# Shaping a minibinder for an Enterobacterales cytoplasmic protein

Let's begin with a tryptophan. It sits in a loop of our target, a cytoplasmic protein from Enterobacterales, offering a broad aromatic face close to several acidic side chains. Our binder, 76 residues long, lays a helix across this patch.

Here is the target: MFDIRNEEFTFAIAPFERVVDNEADPVNHHWDWIQSWVEFSVSGLKVAFKTEFTVGELKMLKKEFSAFHQALINQQKIRSFNYQSDIHQLDMILTNEKSIDGVTVDFILRPEPHADSVQVKGSFGLDESYFPDILNRLDEMIQWQN

And here is the starting binder: MEIDVKIDGVPRRLVLEKDGDEWYGILINLAKDPDPSDKSEYVIPLQQYPGETLDELAERALKIHKRIIARAKAAQ

Co-folded model of the target and the binder:
């Protein structure tokens, strides 16, 4: 999903395993789980944990990131997008209210998927140049084979 | 809403509760002699999708809890 790395900031989400669900949606496999590694670091804080996304969630995320990419290309504002992962380990709010040149991502990471777990909150900006890689990585996750 | 299930032979109860504007899926361990490494309950927040019934929300909560438990066992 992300692979943002610089000297003082890392935010990366990468797939490593697909867990197939043949019961709920045997044709489209929207209930398959894509297991992923999350890495986040800033000066003085490092967080790494496993998470999971359904294929259905990843397709919805691809659609929404595509819409924001087109909004940046067209220099248009669009409605903010709120995302909460089913496993409850990633929340994101995407907005372009401040500027037609960038998308703000406000996020919450939860290393454990419990309601009372520790939370890591942050924010970062995406310009248009980030979107092709994000969309390609979402496709890699959706299409992940063991 | 409450659903009694067995997950890997362990009797459990899924409870949907609403607190303010948020839903919670609570999975309670009903075992008589519970494994000390297992929590007495797991709690996840849930967002009810437009058009989603409470039965569908409960089923989704159960799928999520089963994944959490499977991950915890794989880490042992």

That tryptophan is the target's W31. Each step makes one or more substitutions, always in the binder, and is compared with the best design so far. Every structure and every effect on binding comes from computation, not from experiment.

## R67K

We start in the binder's helix, where R67 rests on the target's V19 and W33 and forms a salt bridge with E52. Per the model, R67K probably impairs recognition of the target, so we keep arginine. The variant cannot be placed reliably. Lysine preserves the charge, which suggests that arginine's reach or flat guanidinium group also matters.

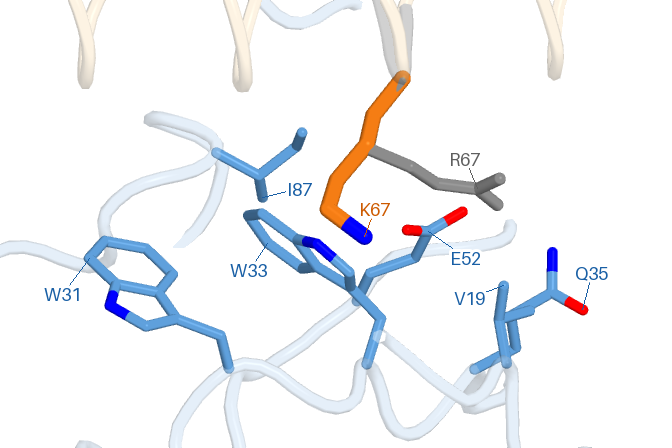
R67K laid onto the earlier pose near V19, W33 and E52, with the old side chain gray, the new one orange and target residues blue. Dashes in these pictures mark polar contacts in a single prediction; the description keeps to bonds found in a majority of the models.

## K63Q

A turn earlier, K63 lies against the target's W31 and pairs with D21. In this binder, K63Q is predicted to boost binding greatly, and we carry it forward.

Glutamine keeps W31 and gives up the salt bridge. Meanwhile the binder's loop shifts: Q47 reaches the target's N82, and Y49 trades its hydrogen bond to D86 for one to the Q84 backbone, also touching Y83. Contacts with the target's H114 and P113 fade. Perhaps releasing D21 lets the binder settle differently.

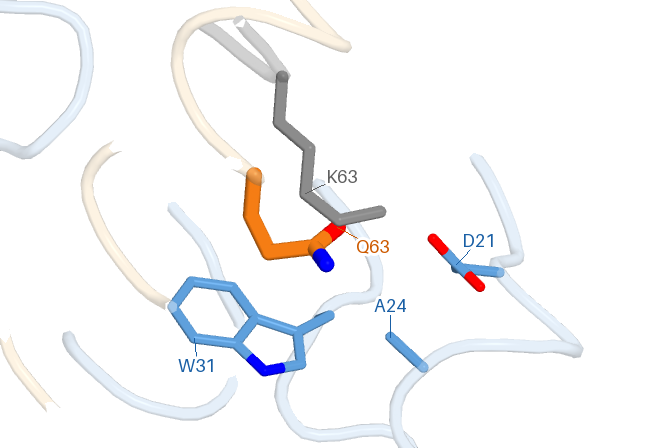
K63Q beside the target's D21, A24 and W31.

## L46F + R67Q

L46, on a binder strand, only grazes the target's Q84, while R67 holds V19, W33 and E52. The predicted effect of L46F + R67Q on binding is strongly negative. No dependable complex emerges. Glutamine cannot form the salt bridge, though the bulkier phenylalanine may share the blame.

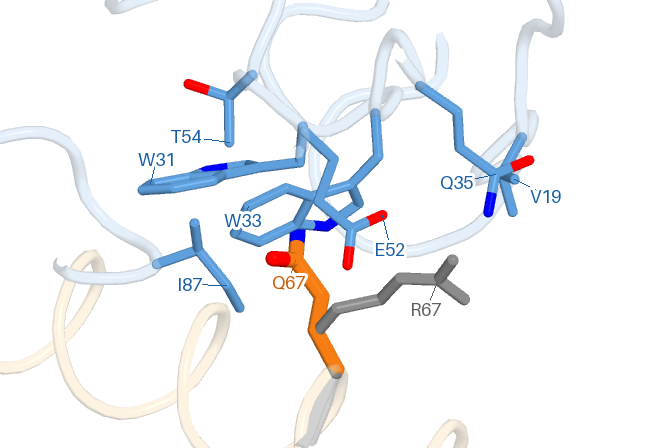
R67Q laid onto the earlier pose, near the target's V19, W33 and E52.

## Y49F + R67F

The binder's Y49 touches the target's M60 and Y83 and hydrogen-bonds to the Q84 backbone; R67 still pairs with E52. Per the model, Y49F + R67F probably impairs recognition severely. The placement becomes uncertain. Both phenylalanines remove a polar interaction, and we cannot separate their costs.

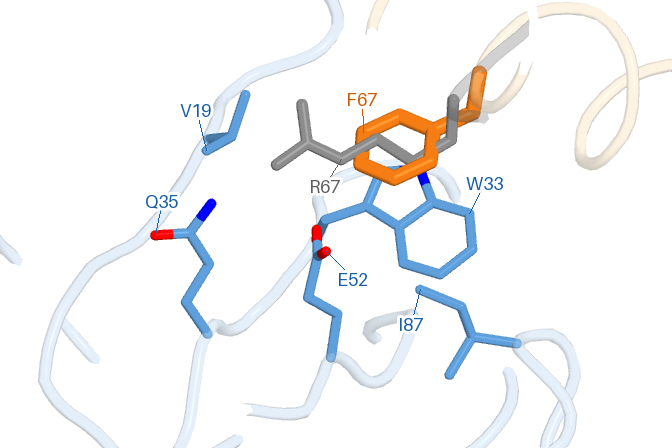
R67F among the target's V19, W33 and E52.

## R60T + Q63F + I68F + R71K

Now we move along the helix. R60 and Q63 both touch the target's W31, R60 pairs with D86, I68 brushes I87, and R71 pairs with E52. In this binder, the combination is expected to reduce binding sharply. It finds no convincing position. Losing the charge at 60 is one suspect among several.

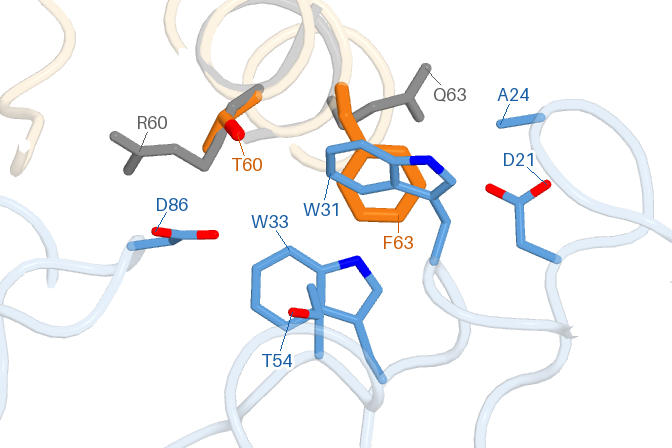
Q63F and R60T near the target's W31, W33 and D86.

## Q47Y + Q63W

Q47, in the binder's loop, lies against the target's N82 and hydrogen-bonds to its backbone, while Q63 rests on W31. The computed effect of Q47Y + Q63W is strongly negative. The binding mode is unresolved, and either large ring might crowd a spot that accommodates a slim amide.

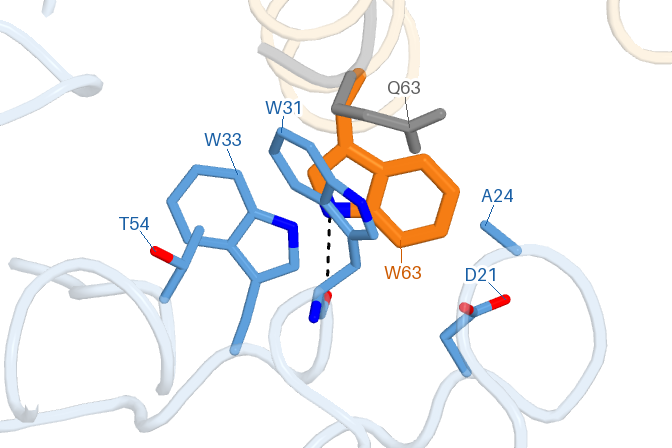
Q63W beside the target's D21, A24 and W31.

## R60N + I64R

Both R60 and I64 contact the target's D86, and R60 also covers W31. Per the model, R60N + I64R probably impairs recognition badly. We get no trustworthy arrangement. Apparently an arginine one turn along cannot stand in for the original, or does not fit there.

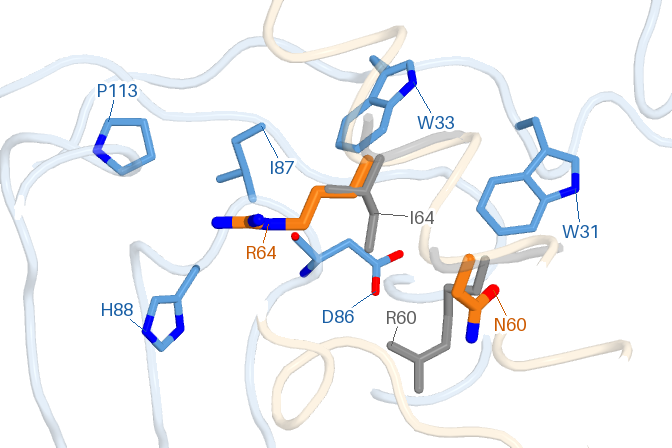
I64R and R60N laid onto the earlier pose, near the target's W31, W33 and D86.

## Q63L

Here Q63, resting on the target's W31, changes alone. In this binder, Q63L is predicted to reduce binding greatly.

Leucine keeps W31 and adds A24, and the binder's R71 gains hydrogen bonds to the target's Q89 and K50 backbone. But the loop slips back: Q47 leaves N82, and Y49 returns from Y83 and Q84 to D86. So removing lysine's charge is not enough; this position seems to favor a neutral, polar side chain.

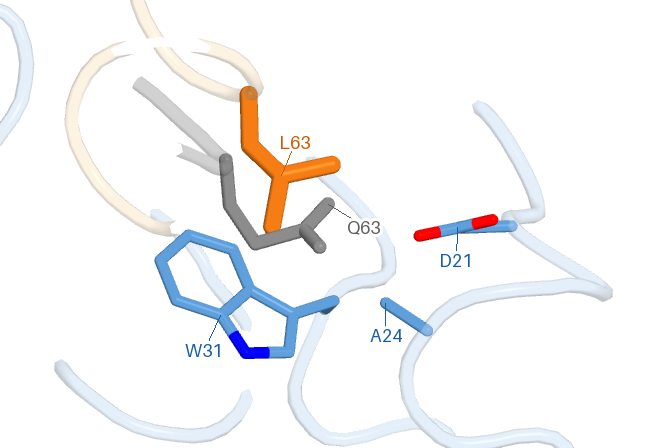
Q63L beside the target's D21, A24 and W31.

## R60M

R60 lies on the target's W31 and forms a salt bridge with D86. The modelled effect of R60M on binding is negative. Methionine makes no lasting contact, and the binder sits differently. Since methionine is also long, the charged tip is probably what anchors this part of the helix.

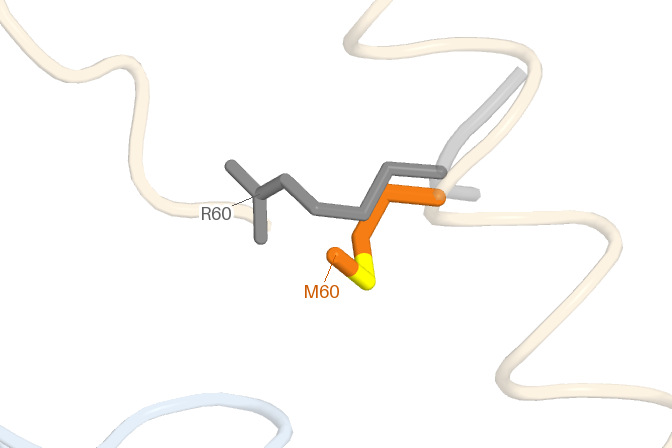
R60M, with the old binder laid onto the new pose and no target residue close enough to draw.

## L46Y + Q47M + E59K + R67I

L46 skims the target's Q84, Q47 bonds to the N82 backbone, E59 touches W31, and R67 spans V19, W33 and E52. Per the model, this set probably impairs recognition severely. The complex is poorly defined. Losing R67 is a plausible cause, though nothing here isolates it.

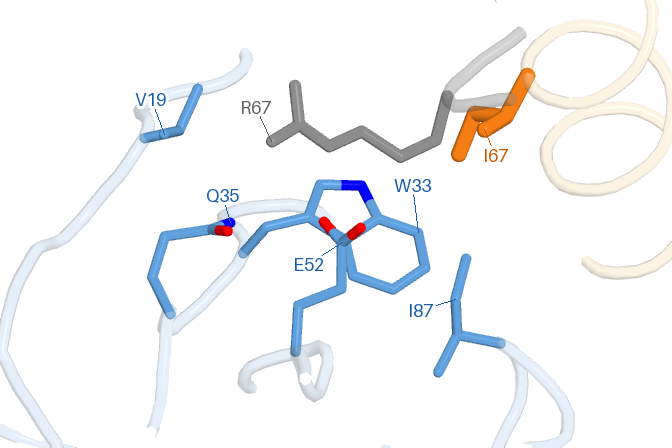
R67I among the target's V19, W33 and E52.

## P45V + R71Q

On the binder's strand, P45 touches the target's H88; in the helix, R71 forms a salt bridge with E52. In this binder, P45V + R71Q is predicted to boost binding, and it becomes the best design so far.

Valine lets go of H88, while Q71 hydrogen-bonds to E52. The binder's I68 now meets the target's H114, and Q47 leans toward Q84 while keeping its N82 backbone bond. With R67 already pairing with E52, a neutral partner may suffice, but either substitution could explain the gain.

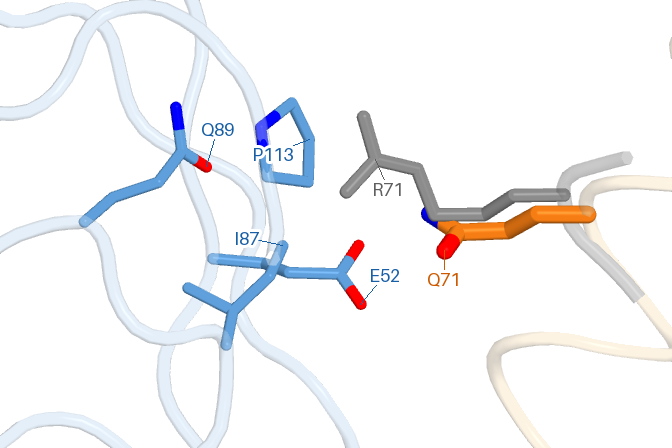
R71Q near the target's E52, I87, Q89 and P113.

## T53S + I64V

T53, in a binder loop, has no persistent contact, and I64 sits against the target's D86. The predicted effect of T53S + I64V on binding is about neutral, so we leave both behind. S53 stays clear, V64 touches the target's W33 as well as D86, and the binder's L46 reaches D86. Isoleucine's extra carbon seems dispensable.

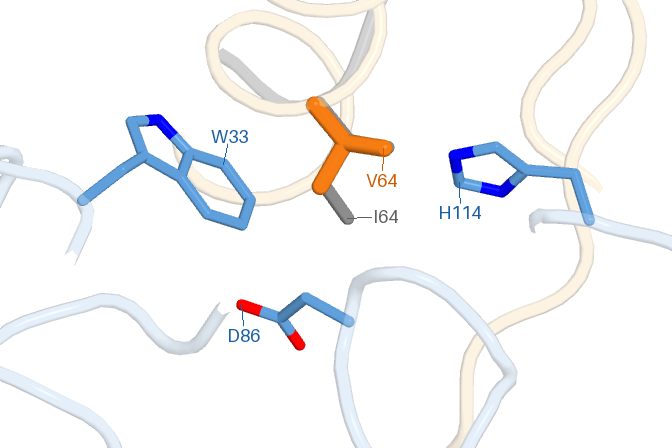
I64V near the target's W33, D86 and H114.

## Q47E + R67K

Q47 touches the target's Q84 and bonds to the N82 backbone; R67 contacts V19, W33 and E52. Per the model, Q47E + R67K probably impairs recognition drastically. No reliable fit appears. Lysine has already fared poorly alone, and glutamate, unable to donate a side-chain hydrogen bond, may add to the cost.

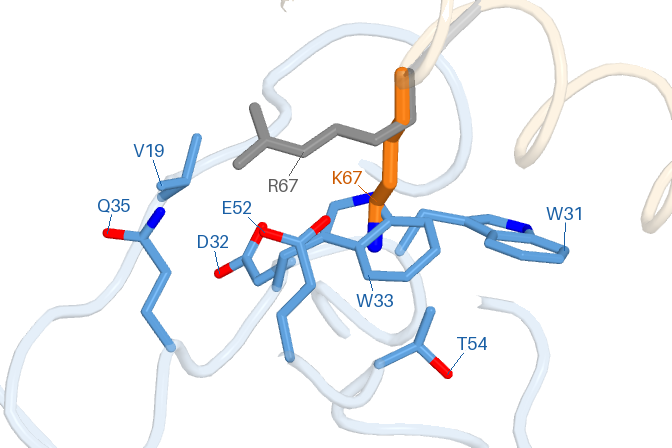
R67K laid onto the earlier pose, near the target's V19, W33 and E52.

## Q47V

Now only Q47 changes, with its hold on the target's N82 and Q84. In this binder, Q47V is expected to reduce binding sharply. Valine keeps Q84, and the binder's Y49 picks up the target's F81, but the N82 backbone bond disappears. With these neighbors, the loop seems to depend on it.

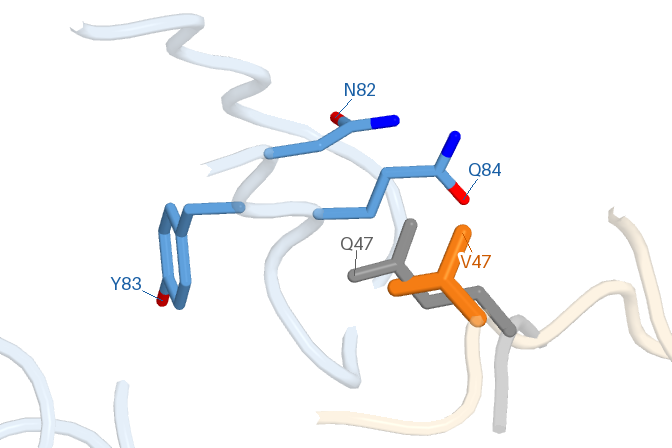
Q47V beside the target's N82, Y83 and Q84.

## I44L + I68V

The target's H114 is lightly touched by the strand's I44 and more firmly by the helix's I68. The computed effect of I44L + I68V is negative. Both contacts persist, and the binder's E59 meets the target's W31, so the contacts do not explain the loss.

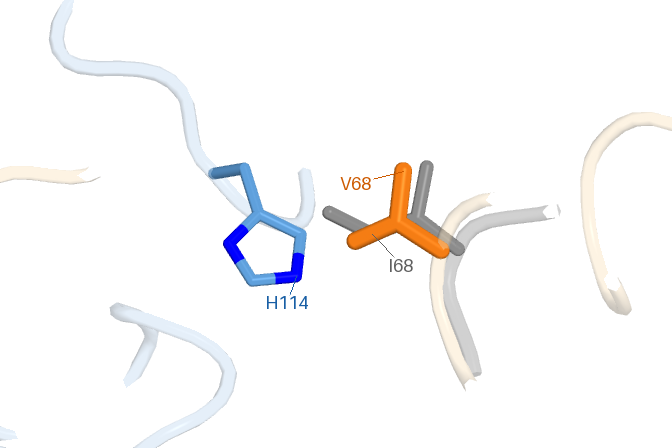
I68V next to the target's H114.

## I44M

Here I44, at the edge of the target's H114, changes by itself. Per the model, I44M probably impairs recognition severely.

Methionine loses H114, and the binder's R67 slips off the target's V19, although Y49 gains F81 and E59 gains W31. Isoleucine's beta-branching may steady the strand; neither methionine nor the previous leucine has it.

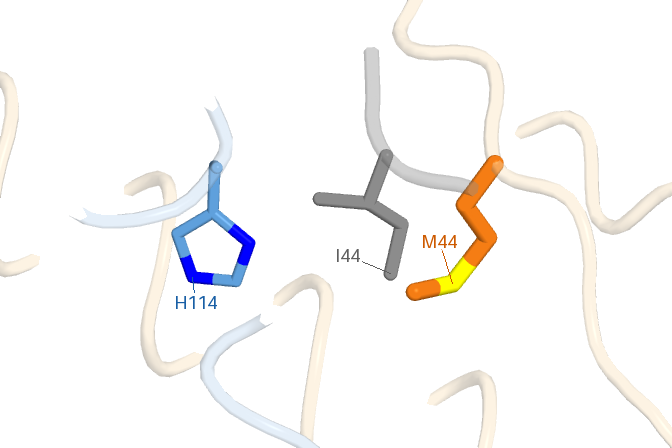
I44M near the target's H114.

## V45P + Q47V + Y49W + I64V

V45 has no stable partner. Q47 holds the target's N82 and Q84, Y49 contacts M60, Y83 and the Q84 backbone, and I64 touches D86. In this binder, the combination is predicted to boost binding, and we adopt all of it.

Proline regains the target's H88, V47 lies against N82 and Q84, and V64 keeps D86. W49 spreads across G56, E57 and M60 on a target helix, where glycine leaves room for a ring. The binder's P50 gains the target's E64 and F81, while R67 loses V19.

Remember that Q47V fared badly alone. Here the loop seems to exchange hydrogen bonds for broader packing, though we cannot credit any single substitution.

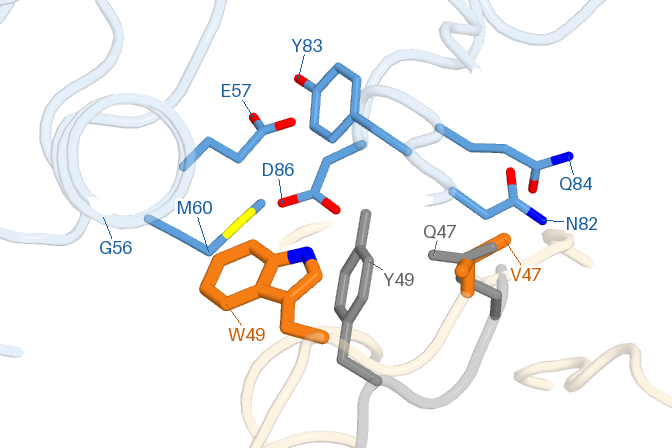
Y49W and Q47V near the target's G56, E57, M60, N82 and Q84.

## I44L + L46S + V47A + R67P

I44 brushes the target's H114, L46 skims Q84 and D86, V47 covers N82 and Q84, and R67 holds W33 and E52. The predicted effect of this set is strongly negative. The binder has no credible placement. Proline removes the salt bridge and may distort the helix, while serine and alanine strip away packing surface.

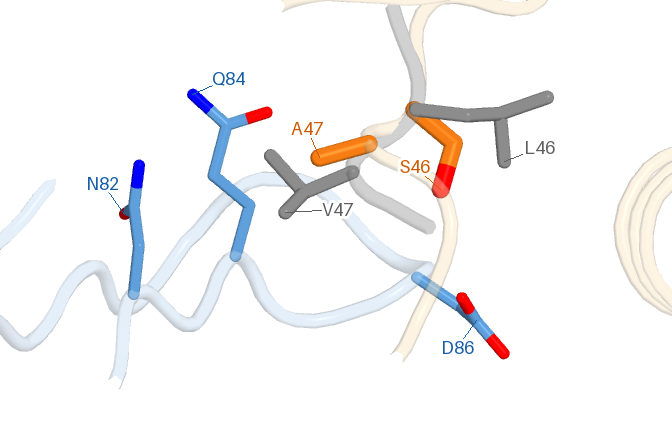
V47A and L46S laid onto the earlier pose, near the target's N82, Q84 and D86.

## L46S

L46, only marginally in contact with the target's Q84 and D86, now changes alone. Per the model, L46S probably impairs recognition severely. Serine still grazes Q84, and the binder's I44 moves closer to the target's H114. Such small shifts hardly explain the loss; leucine may support the binder's own structure.

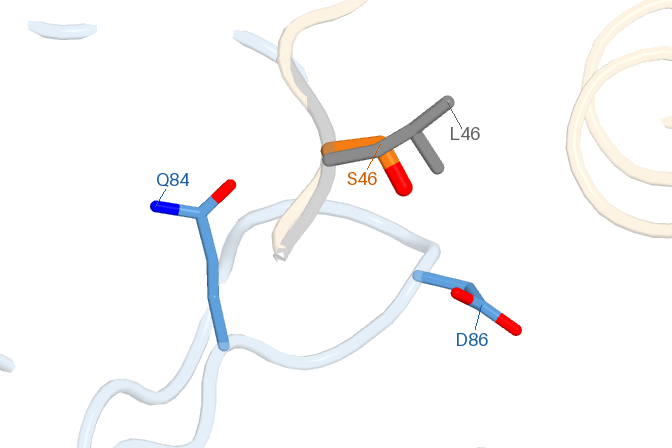
L46S beside the target's Q84 and D86.

## What this target wants

The best design overall comes from V45P + Q47V + Y49W + I64V: MEIDVKIDGVPRRLVLEKDGDEWYGILINLAKDPDPSDKSEYVIPLVQWPGETLDELAERALQVHKRIIAQAKAAQ

Relative to the start, it carries Q47V + Y49W + K63Q + I64V + R71Q. Its interface is modelled with confidence, and its predicted binding is far better.

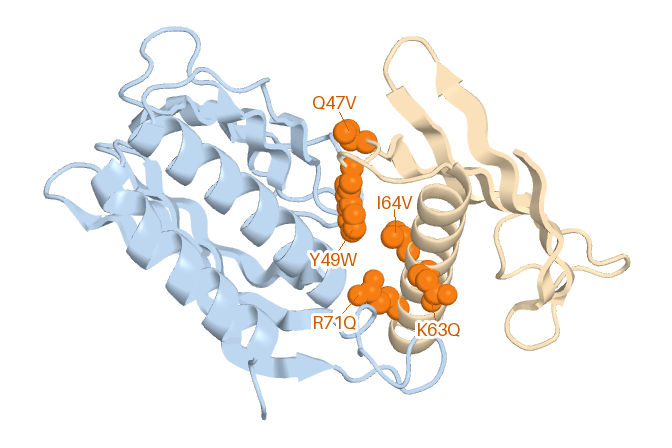
The final complex, with the target pale blue, the binder pale orange and side chains that differ from the start as orange spheres.

So what do the predictions favor? On the binder's helix, they favor arginine at 60, against the target's W31 and D86, and at 67, against W33 and E52. Between them, glutamine at 63 suits W31 better than lysine or leucine does. Position 64 takes valine or isoleucine, I68 meets the target's H114, and a neutral glutamine at 71 can serve E52.

In the binder's loop, they favor V47, W49 and P50 together, covering the target from N82 and Q84 across to G56 and M60, with the binder's P45 against H88. With tyrosine at 49, glutamine is the better choice at 47.

And they argue against replacing either arginine, putting hydrophobic bulk at 63, or treating I44 and L46 as free to change just because they touch the target so lightly.